The target was a protein adenylyltransferase, possibly a single domain of it, and the binder was a nanobody. Every structure and every effect on binding described here was predicted by computation, and none was measured.

Target sequence: MIYTIEEIKRIAIPIVSEYGIARLGIFGSYARGEANEGSDLDFIMDTDGLIGMIQYCAIIRRLEEEFGCHVDIITTGCSDREFLSRIQNEEVLIYER

Starting nanobody: QVQLVESGGGLVQAGDSLTLSCAASGRTDIIKAMGWFRQHPGKEREFVASISWVIDRTYYADSVKGRFTISRDDVKNMVYLQMNSLKPEDTAVYYCAAALRARPSTDEDFYRYWGQGTQVTVSS

Predicted complex (target, then binder):
Amino acid sequence: MIYTIEEIKRIAIPIVSEYGIARLGIFGSYARGEANEGSDLDFIMDTDGLIGMIQYCAIIRRLEEEFGCHVDIITTGCSDREFLSRIQNEEVLIYER
Amino acid sequence: QVQLVESGGGLVQAGDSLTLSCAASGRTDIIKAMGWFRQHPGKEREFVASISWVIDRTYYADSVKGRFTISRDDVKNMVYLQMNSLKPEDTAVYYCAAALRARPSTDEDFYRYWGQGTQVTVSS
């Protein structure tokens, strides 16, 4: 199944809002309009440093269960600055508190 | 706990129309999508149609696309299957099913709650 940006918002926002996430964007094939039936959902997430590993893993699991596809989440605290810059250049904003 | 009750089945002639209804009761607040399945005599249950109100999608099996329409009345907690241009091949027991997740699915294992079914018979 291939989701639209609006459908991704409707599913993802209620979930991430439960965890107090400051900002959520998508990158990768969905952000570029190149998604296919096997595409992952790639998110970039700003937590304001307020969540730990347990909550992070729970968000991934819940999103995977709802979307029925593999989900990657990159946080804005990532130390790989070049990778983070490439992601942010293609990012489509989903949610901002 | 969710309970589903189908109604509107019966005997009709080929080319006729029929509307099936599914009433949901109990913890209906947890339902995010509903669907219709059918079982032909001696065969496995097959997907007919689904509706997700979280993402506003409807989905149809190829064999019914253009003839059947699924719809919802959220005030009455009802889901409908409008069946037009019925064929003898549509003869089956029709089941309503409810899912706790938003994505539409043709997989019956996705659906948590099931009705008892209503018979539709289309004579030639």

The site brought together two parts of the target. One was the N-terminal loop, M1 to T4, with the helix that carries E7, R10 and I11. The other was a largely acidic helical stretch, E64 to F67, followed by the loop residue G68. Residues are numbered sequentially along each chain, without an antibody numbering scheme.

Each candidate was made from the best design so far, the baseline, and compared with it. All replacements were in the nanobody. The starting design, which served as the first baseline, could not be placed on the target with confidence.

The first candidate carried I55G and D56H in CDR2 and was predicted to bind more weakly. It removed a hydrophobic side chain and exchanged an acid for an imidazole ring. Neither version had a reliable placement, so no contact could explain the decline, and the starting design stayed.

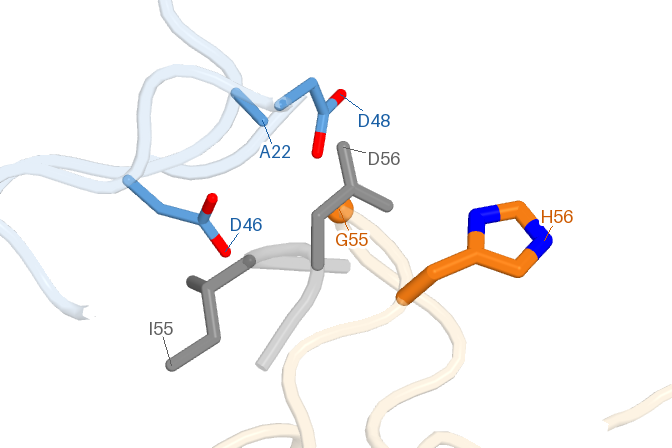
I55G and D56H near target A22, D46 and D48, with the old binder laid onto the new pose; old side chains are gray, new ones orange and target residues blue. Only one of the repeated predictions is pictured each time, with dashes for its possible hydrogen bonds; the text goes by what most predictions agree on, which may be fewer bonds.

I55W in CDR2, together with P104T in CDR3, was expected to hurt. The pair added aromatic bulk to one loop and lifted a proline's backbone constraint from the other. The binding mode remained uncertain, leaving the cause unknown, and both were dropped.

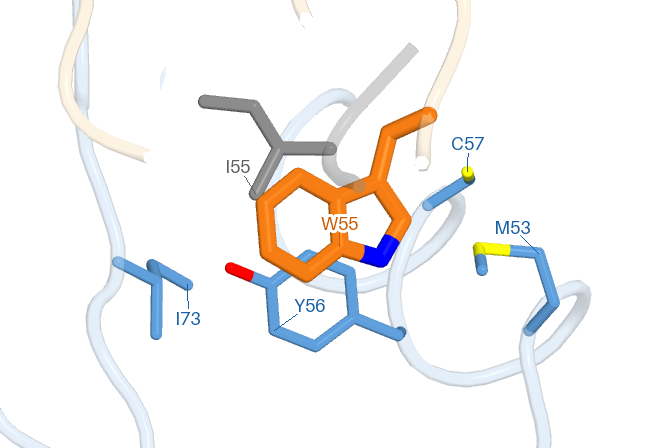
I55W near target M53, Y56, C57 and I73, with the old binder laid onto the new pose.

R101S, alone in CDR3, came out behind in the prediction and was not kept. Serine gave up both the reach and the positive charge of arginine, but without a trustworthy complex there was no telling which mattered.

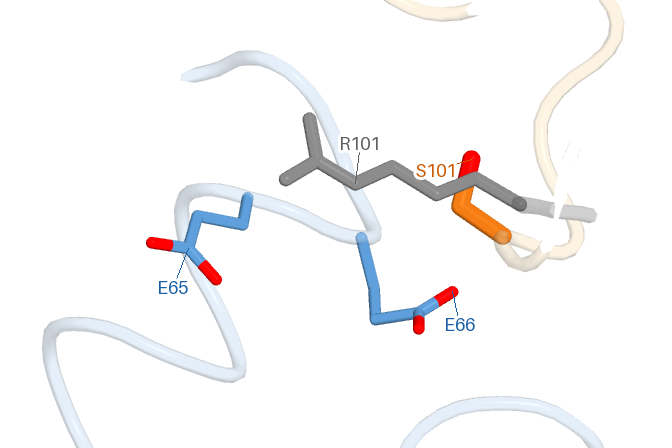
R101S with target E65 and E66.

A candidate combining D56Y, R101Y and R103N was a poorer predicted binder. It replaced charged side chains in CDR2 and CDR3 with neutral ones and still found no dependable position on the target. The decline could not be assigned to any one replacement, and the baseline stood.

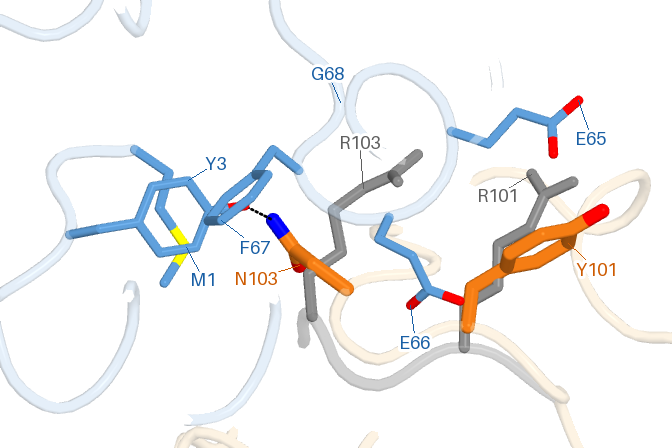
R103N and R101Y with target M1, Y3 and E65 to G68.

The combination of D56H, R57H and R101G was predicted to be deleterious. Adjacent charges in CDR2 became histidines, and position 101 lost its side chain altogether. Here too the model was too uncertain to supply an explanation, and nothing was carried forward.

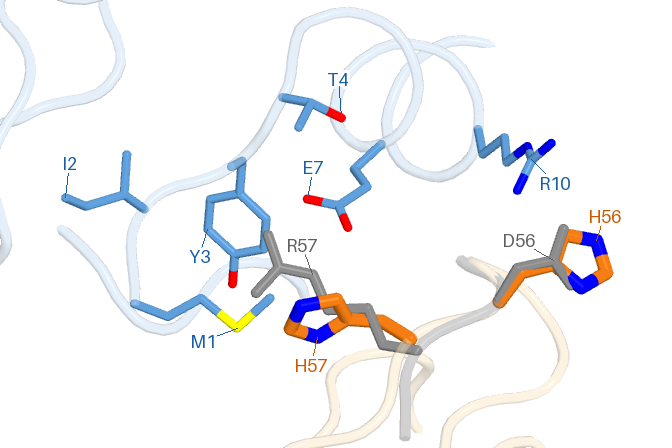
R57H and D56H with target M1 to T4, E7 and R10.

R57K in CDR2 was predicted to weaken binding and was set aside. Lysine preserved the charge while offering fewer hydrogen-bond donors than arginine, though no credible interface was available to show whether that was the reason.

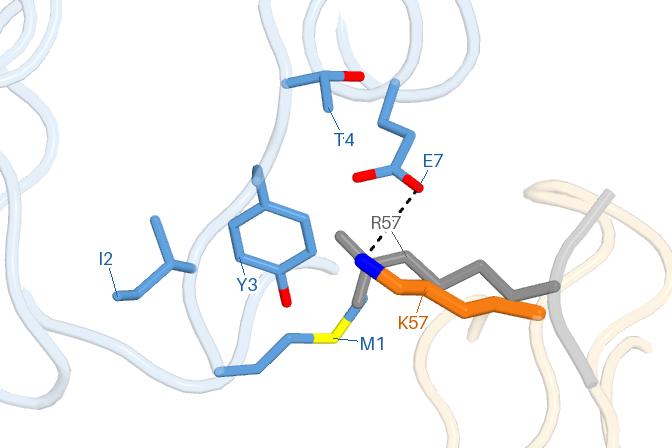
R57K with target M1 to T4 and E7.

The same exchange in CDR3, R101K, was predicted to be neutral. One long, positive side chain stood in for another, the placement stayed unresolved, and the starting design remained the baseline.

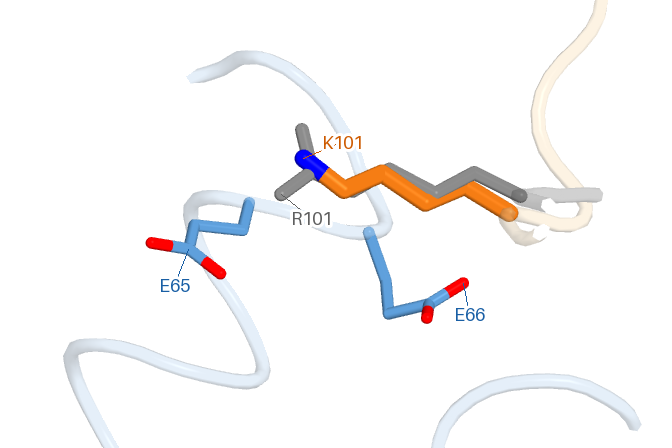
R101K with target E65 and E66.

A33S in CDR1, with R101Y and T106P in CDR3, was predicted to bind more tightly. This candidate became the baseline, and it was the first with a confidently modelled complex. Y101 lay against target E65 and E66, where a broad ring could cover the aliphatic parts of the glutamates. S33 and P106 made no persistent contact with the target, although they may have influenced loop shape. The gain belonged to the set as a whole, especially since R101Y had already appeared in a weaker combination.

In this complex, the nanobody's I55 rested on target E7 and I11, and its D56 formed a salt bridge with target R10. In CDR3, R103 hydrogen-bonded to the backbone of target E65 and E66 and lay across F67 and G68.

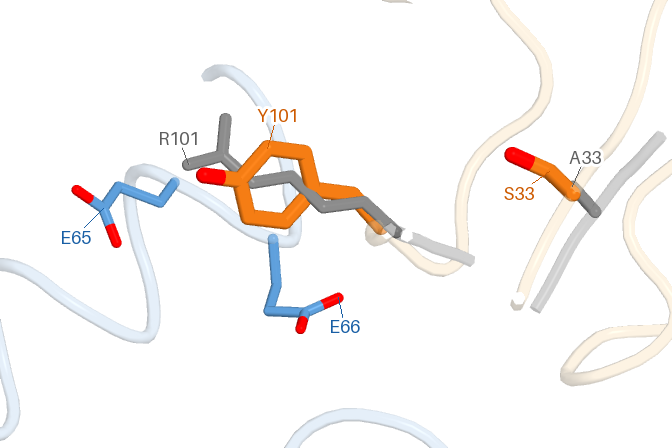
R101Y and A33S with target E65 and E66.

R103P was predicted to bind much more weakly and was rejected. Where arginine had reached the target's backbone at the end of the acidic helix, the proline variant could no longer be placed reliably. Exposed carbonyls at a helix end suit a positively charged hydrogen-bond donor. Proline has no donor and also restricts the loop backbone, and either property could have contributed.

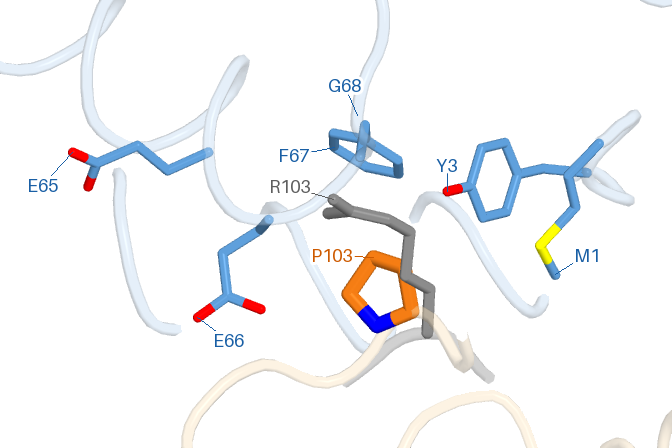
R103P with target M1, Y3 and E65 to G68, the variant laid onto the earlier design's pose.

Pairing I55E with Y101S put the candidate far behind in the prediction. The baseline's I55 had touched target E7 and I11, and its Y101 had covered E65 and E66; after the replacements, no confident complex formed. A glutamate beside target E7 would plausibly be repelled and would suit I11 poorly, while serine offered little packing surface. This candidate could not separate those costs, and the baseline was retained.

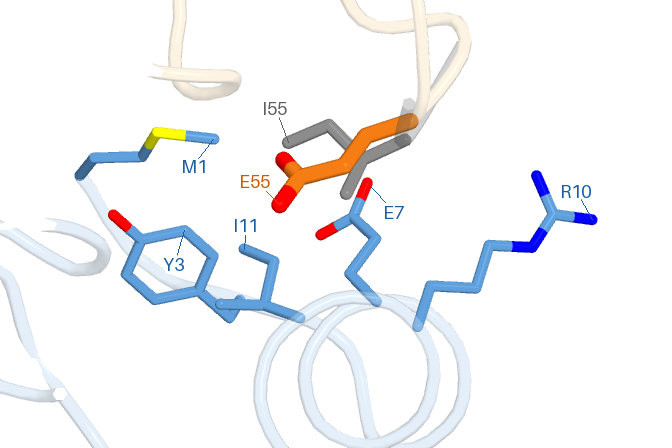
I55E with target M1, Y3, E7, R10 and I11, the variant laid onto the earlier design's pose.

W53L in CDR2 was expected to help greatly, and it became part of the baseline. Neither tryptophan nor leucine made lasting contact with the target. The differences appeared at neighbouring positions: I55 gained packing against target R10, while D56 lost its salt bridge to that residue and only grazed it. The smaller side chain may have let CDR2 settle differently, but the contacts alone did not account for so large a predicted gain.

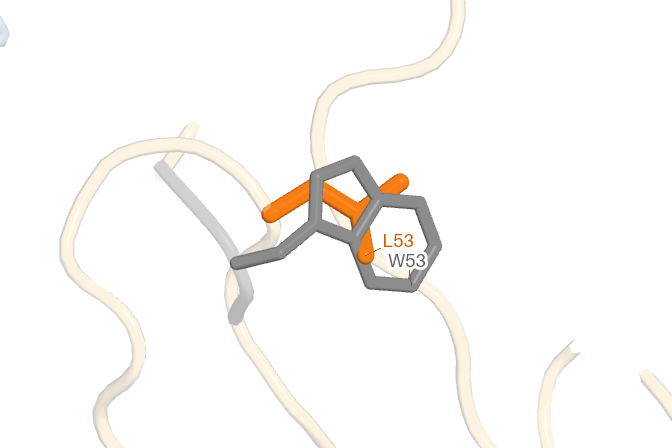
W53L, with no target residue close enough to be drawn.

With D56V, Y101L and A102L, the nanobody was a far poorer predicted binder. D56 had been marginal at the interface, but Y101 had covered the target's glutamates, and A102 had fitted against target I11 while its backbone hydrogen-bonded to E66. The variant lost its well-defined placement. Leucine may have been too large for position 102, or a poor substitute for the ring at 101. Neither possibility was tested alone, and the set was discarded.

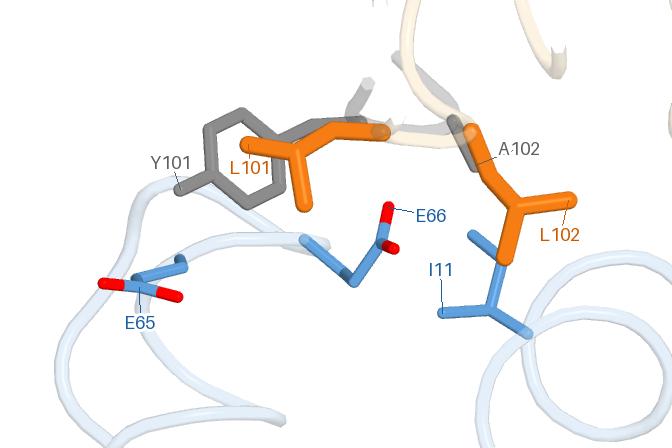
A102L and Y101L with target I11, E65 and E66.

Y101S on its own was predicted to be strongly deleterious, so tyrosine stayed. Serine only brushed target E65 and E66, and the nanobody's R103 also lost its hydrogen bond to the E66 backbone. Because serine kept a hydroxyl, the result suggested that the size and reach of tyrosine mattered, both for covering the glutamates and perhaps for holding the rest of CDR3 in place.

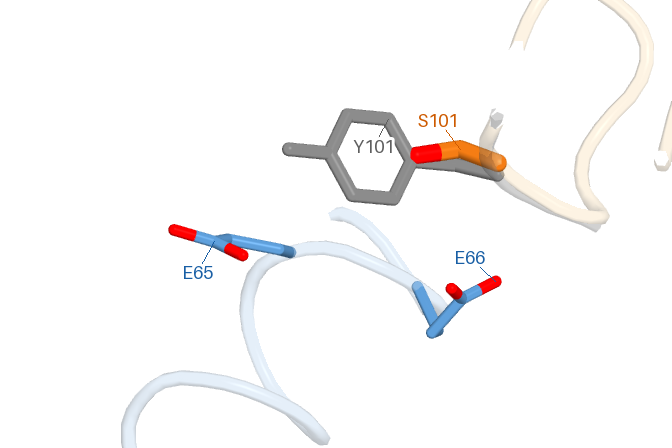
Y101S with target E65 and E66.

R57K, tried again on this baseline, made no appreciable difference to predicted binding. Lysine kept arginine's packing on target M1, its hydrogen bond to the I2 backbone and its salt bridge with E7, and it also packed against E7. In CDR3, R103 switched to a backbone-to-backbone hydrogen bond with E66 and lost contact with F67. Either long, positive side chain appeared adequate in this setting, although lysine had fared worse in the starting design. The baseline kept R57.

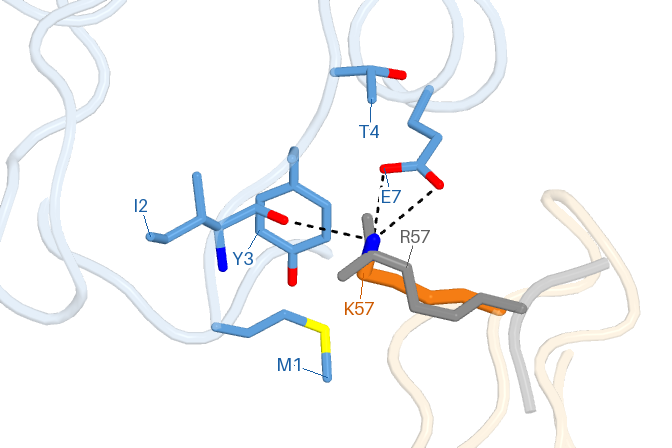
R57K with target M1 to T4 and E7.

A99G and P104L, both in CDR3, came out ahead in the prediction and were carried forward. Position 99 had no sustained target contact before or after, and L104 made only glancing contact with target M1, against which proline had packed. R103 now bonded to the E66 backbone through its own backbone, in place of its earlier hydrogen bond there, and I55 lost its packing on target R10. Both replacements allow more backbone freedom, which may have eased the fit of CDR3. The contacts did not explain the gain, however, since the same R103 switch had accompanied the neutral R57K result.

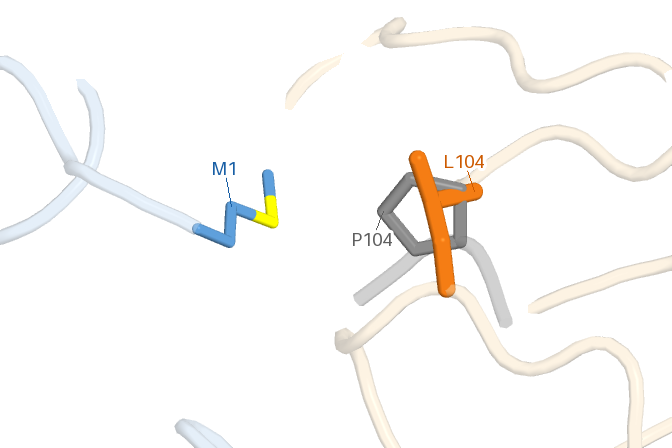
P104L with target M1.

The candidate with I55Y, R57S and R103K was predicted to bind far more weakly and was dropped. I55 had been seated against target Y3, E7 and I11, R57 had engaged M1, I2 and E7, and R103 had run along E65 to G68. With all of them changed, the model gave no reliable arrangement. Serine was probably too short to reach E7, tyrosine may have crowded the space at 55, and lysine may not have reproduced arginine's interactions, but their individual effects were unknown.

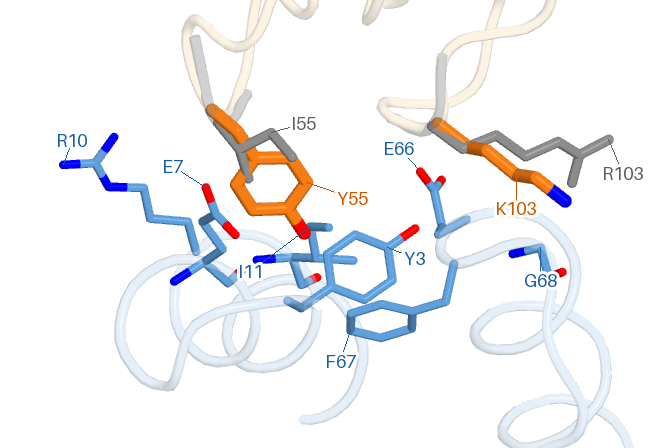
I55Y and R103K with target Y3, E7, R10, I11 and E66 to G68, the variant laid onto the earlier design's pose.

Y101R, which restored the original residue, was expected to hurt, and the baseline kept tyrosine. Arginine still lay against target E65 and E66 and even added a salt bridge with E65. An exposed ion pair may repay little of the cost of desolvating its charges and ordering a flexible side chain. The rigid ring seemed to suit this surface better than a complementary charge did.

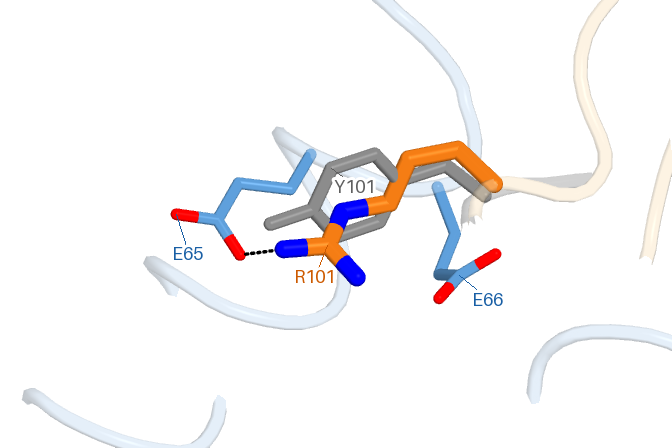
Y101R with target E65 and E66.

Y101N combined with R103K fell far behind in the prediction and was not adopted. The baseline's contacts from E65 to G68 gave way to an uncertain placement. Asparagine offered much less surface than tyrosine, and lysine kept the charge at 103 without the flat guanidinium group. The small residue at 101 might have been enough to cause the decline, so the cost of R103K itself remained open.

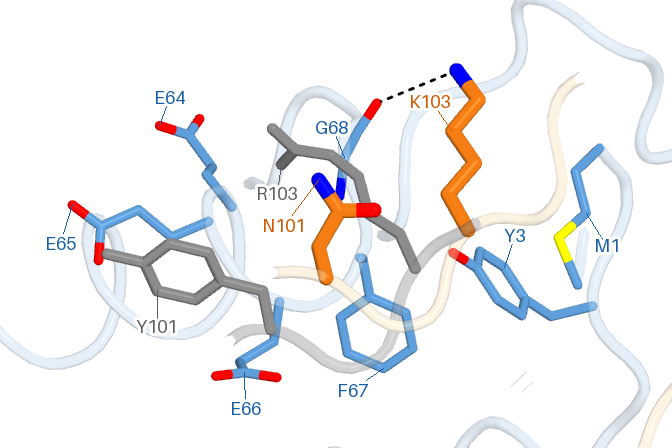
R103K and Y101N with target M1, Y3 and E64 to G68.

Together, V54Q, Y101K and R103Y were predicted to be highly deleterious. V54 had packed against target R10 and I11, and glutamine put a longer, polar side chain there. The other replacements removed the ring over E65 and E66 and the arginine at the helix end. No dependable complex remained from which to apportion the loss, and the baseline was unchanged.

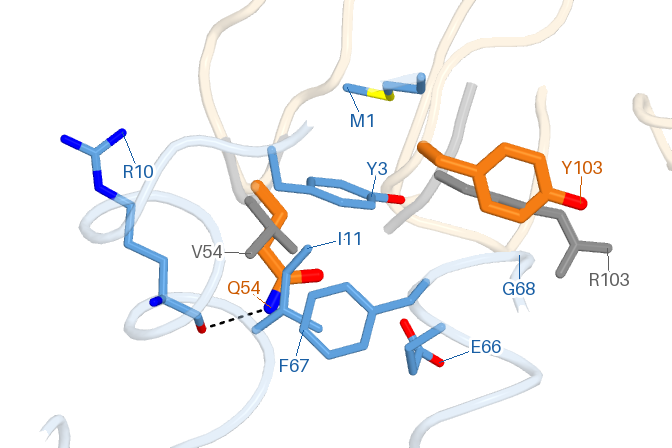
R103Y and V54Q with target M1, Y3, R10, I11 and E66 to G68.

The best design overall carried A33S, W53L, A99G, R101Y, P104L and T106P. It was a far better predicted binder than the starting nanobody, and its interface was modelled with confidence.

Final nanobody: QVQLVESGGGLVQAGDSLTLSCAASGRTDIIKSMGWFRQHPGKEREFVASISLVIDRTYYADSVKGRFTISRDDVKNMVYLQMNSLKPEDTAVYYCAAGLYARLSPDEDFYRYWGQGTQVTVSS

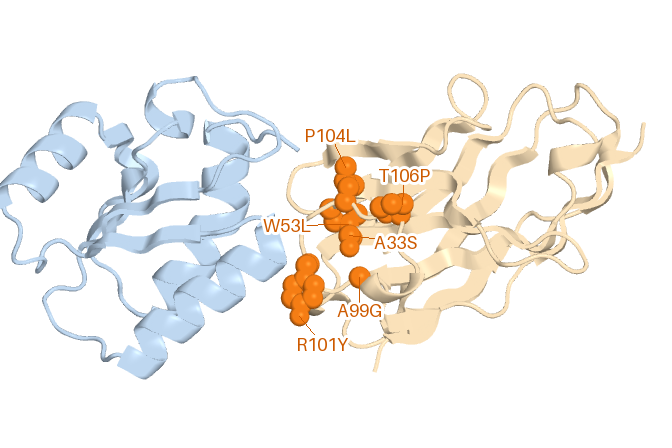
The whole final complex, with the target pale blue, the binder pale orange and side chains that differ from the start shown as orange spheres.

Along the target's acidic helix, the predictions favored a broad aromatic side chain at nanobody position 101, with tyrosine over E65 and E66 outperforming both serine and arginine. They favored keeping the small A102 against target I11, its backbone bonded to E66, and keeping R103 to hydrogen-bond with the E65 and E66 backbone and pack on F67 and G68. K32 in CDR1, which was never varied, supplied packing and a salt bridge to E66.

On the N-terminal side, the favored design used branched hydrophobic residues, with V54 against target R10 and I11 and I55 against Y3, E7 and I11. Position 57 suited a long, positive side chain able to reach M1, the I2 backbone and E7. Away from direct contact, the predictions strongly preferred leucine to tryptophan at 53, while S33 with P106 and G99 with L104 were supported only within their combinations.

The clearest things to avoid, on these predictions, were serine at 101, proline at 103 and trading the ring at 101 for an extra salt bridge. Polar residues at 54, glycine, glutamate or aromatics at 55, serine at 57, added bulk at 102 and other substitutes for R103 also appeared only in poorer predicted binders, although always alongside other replacements.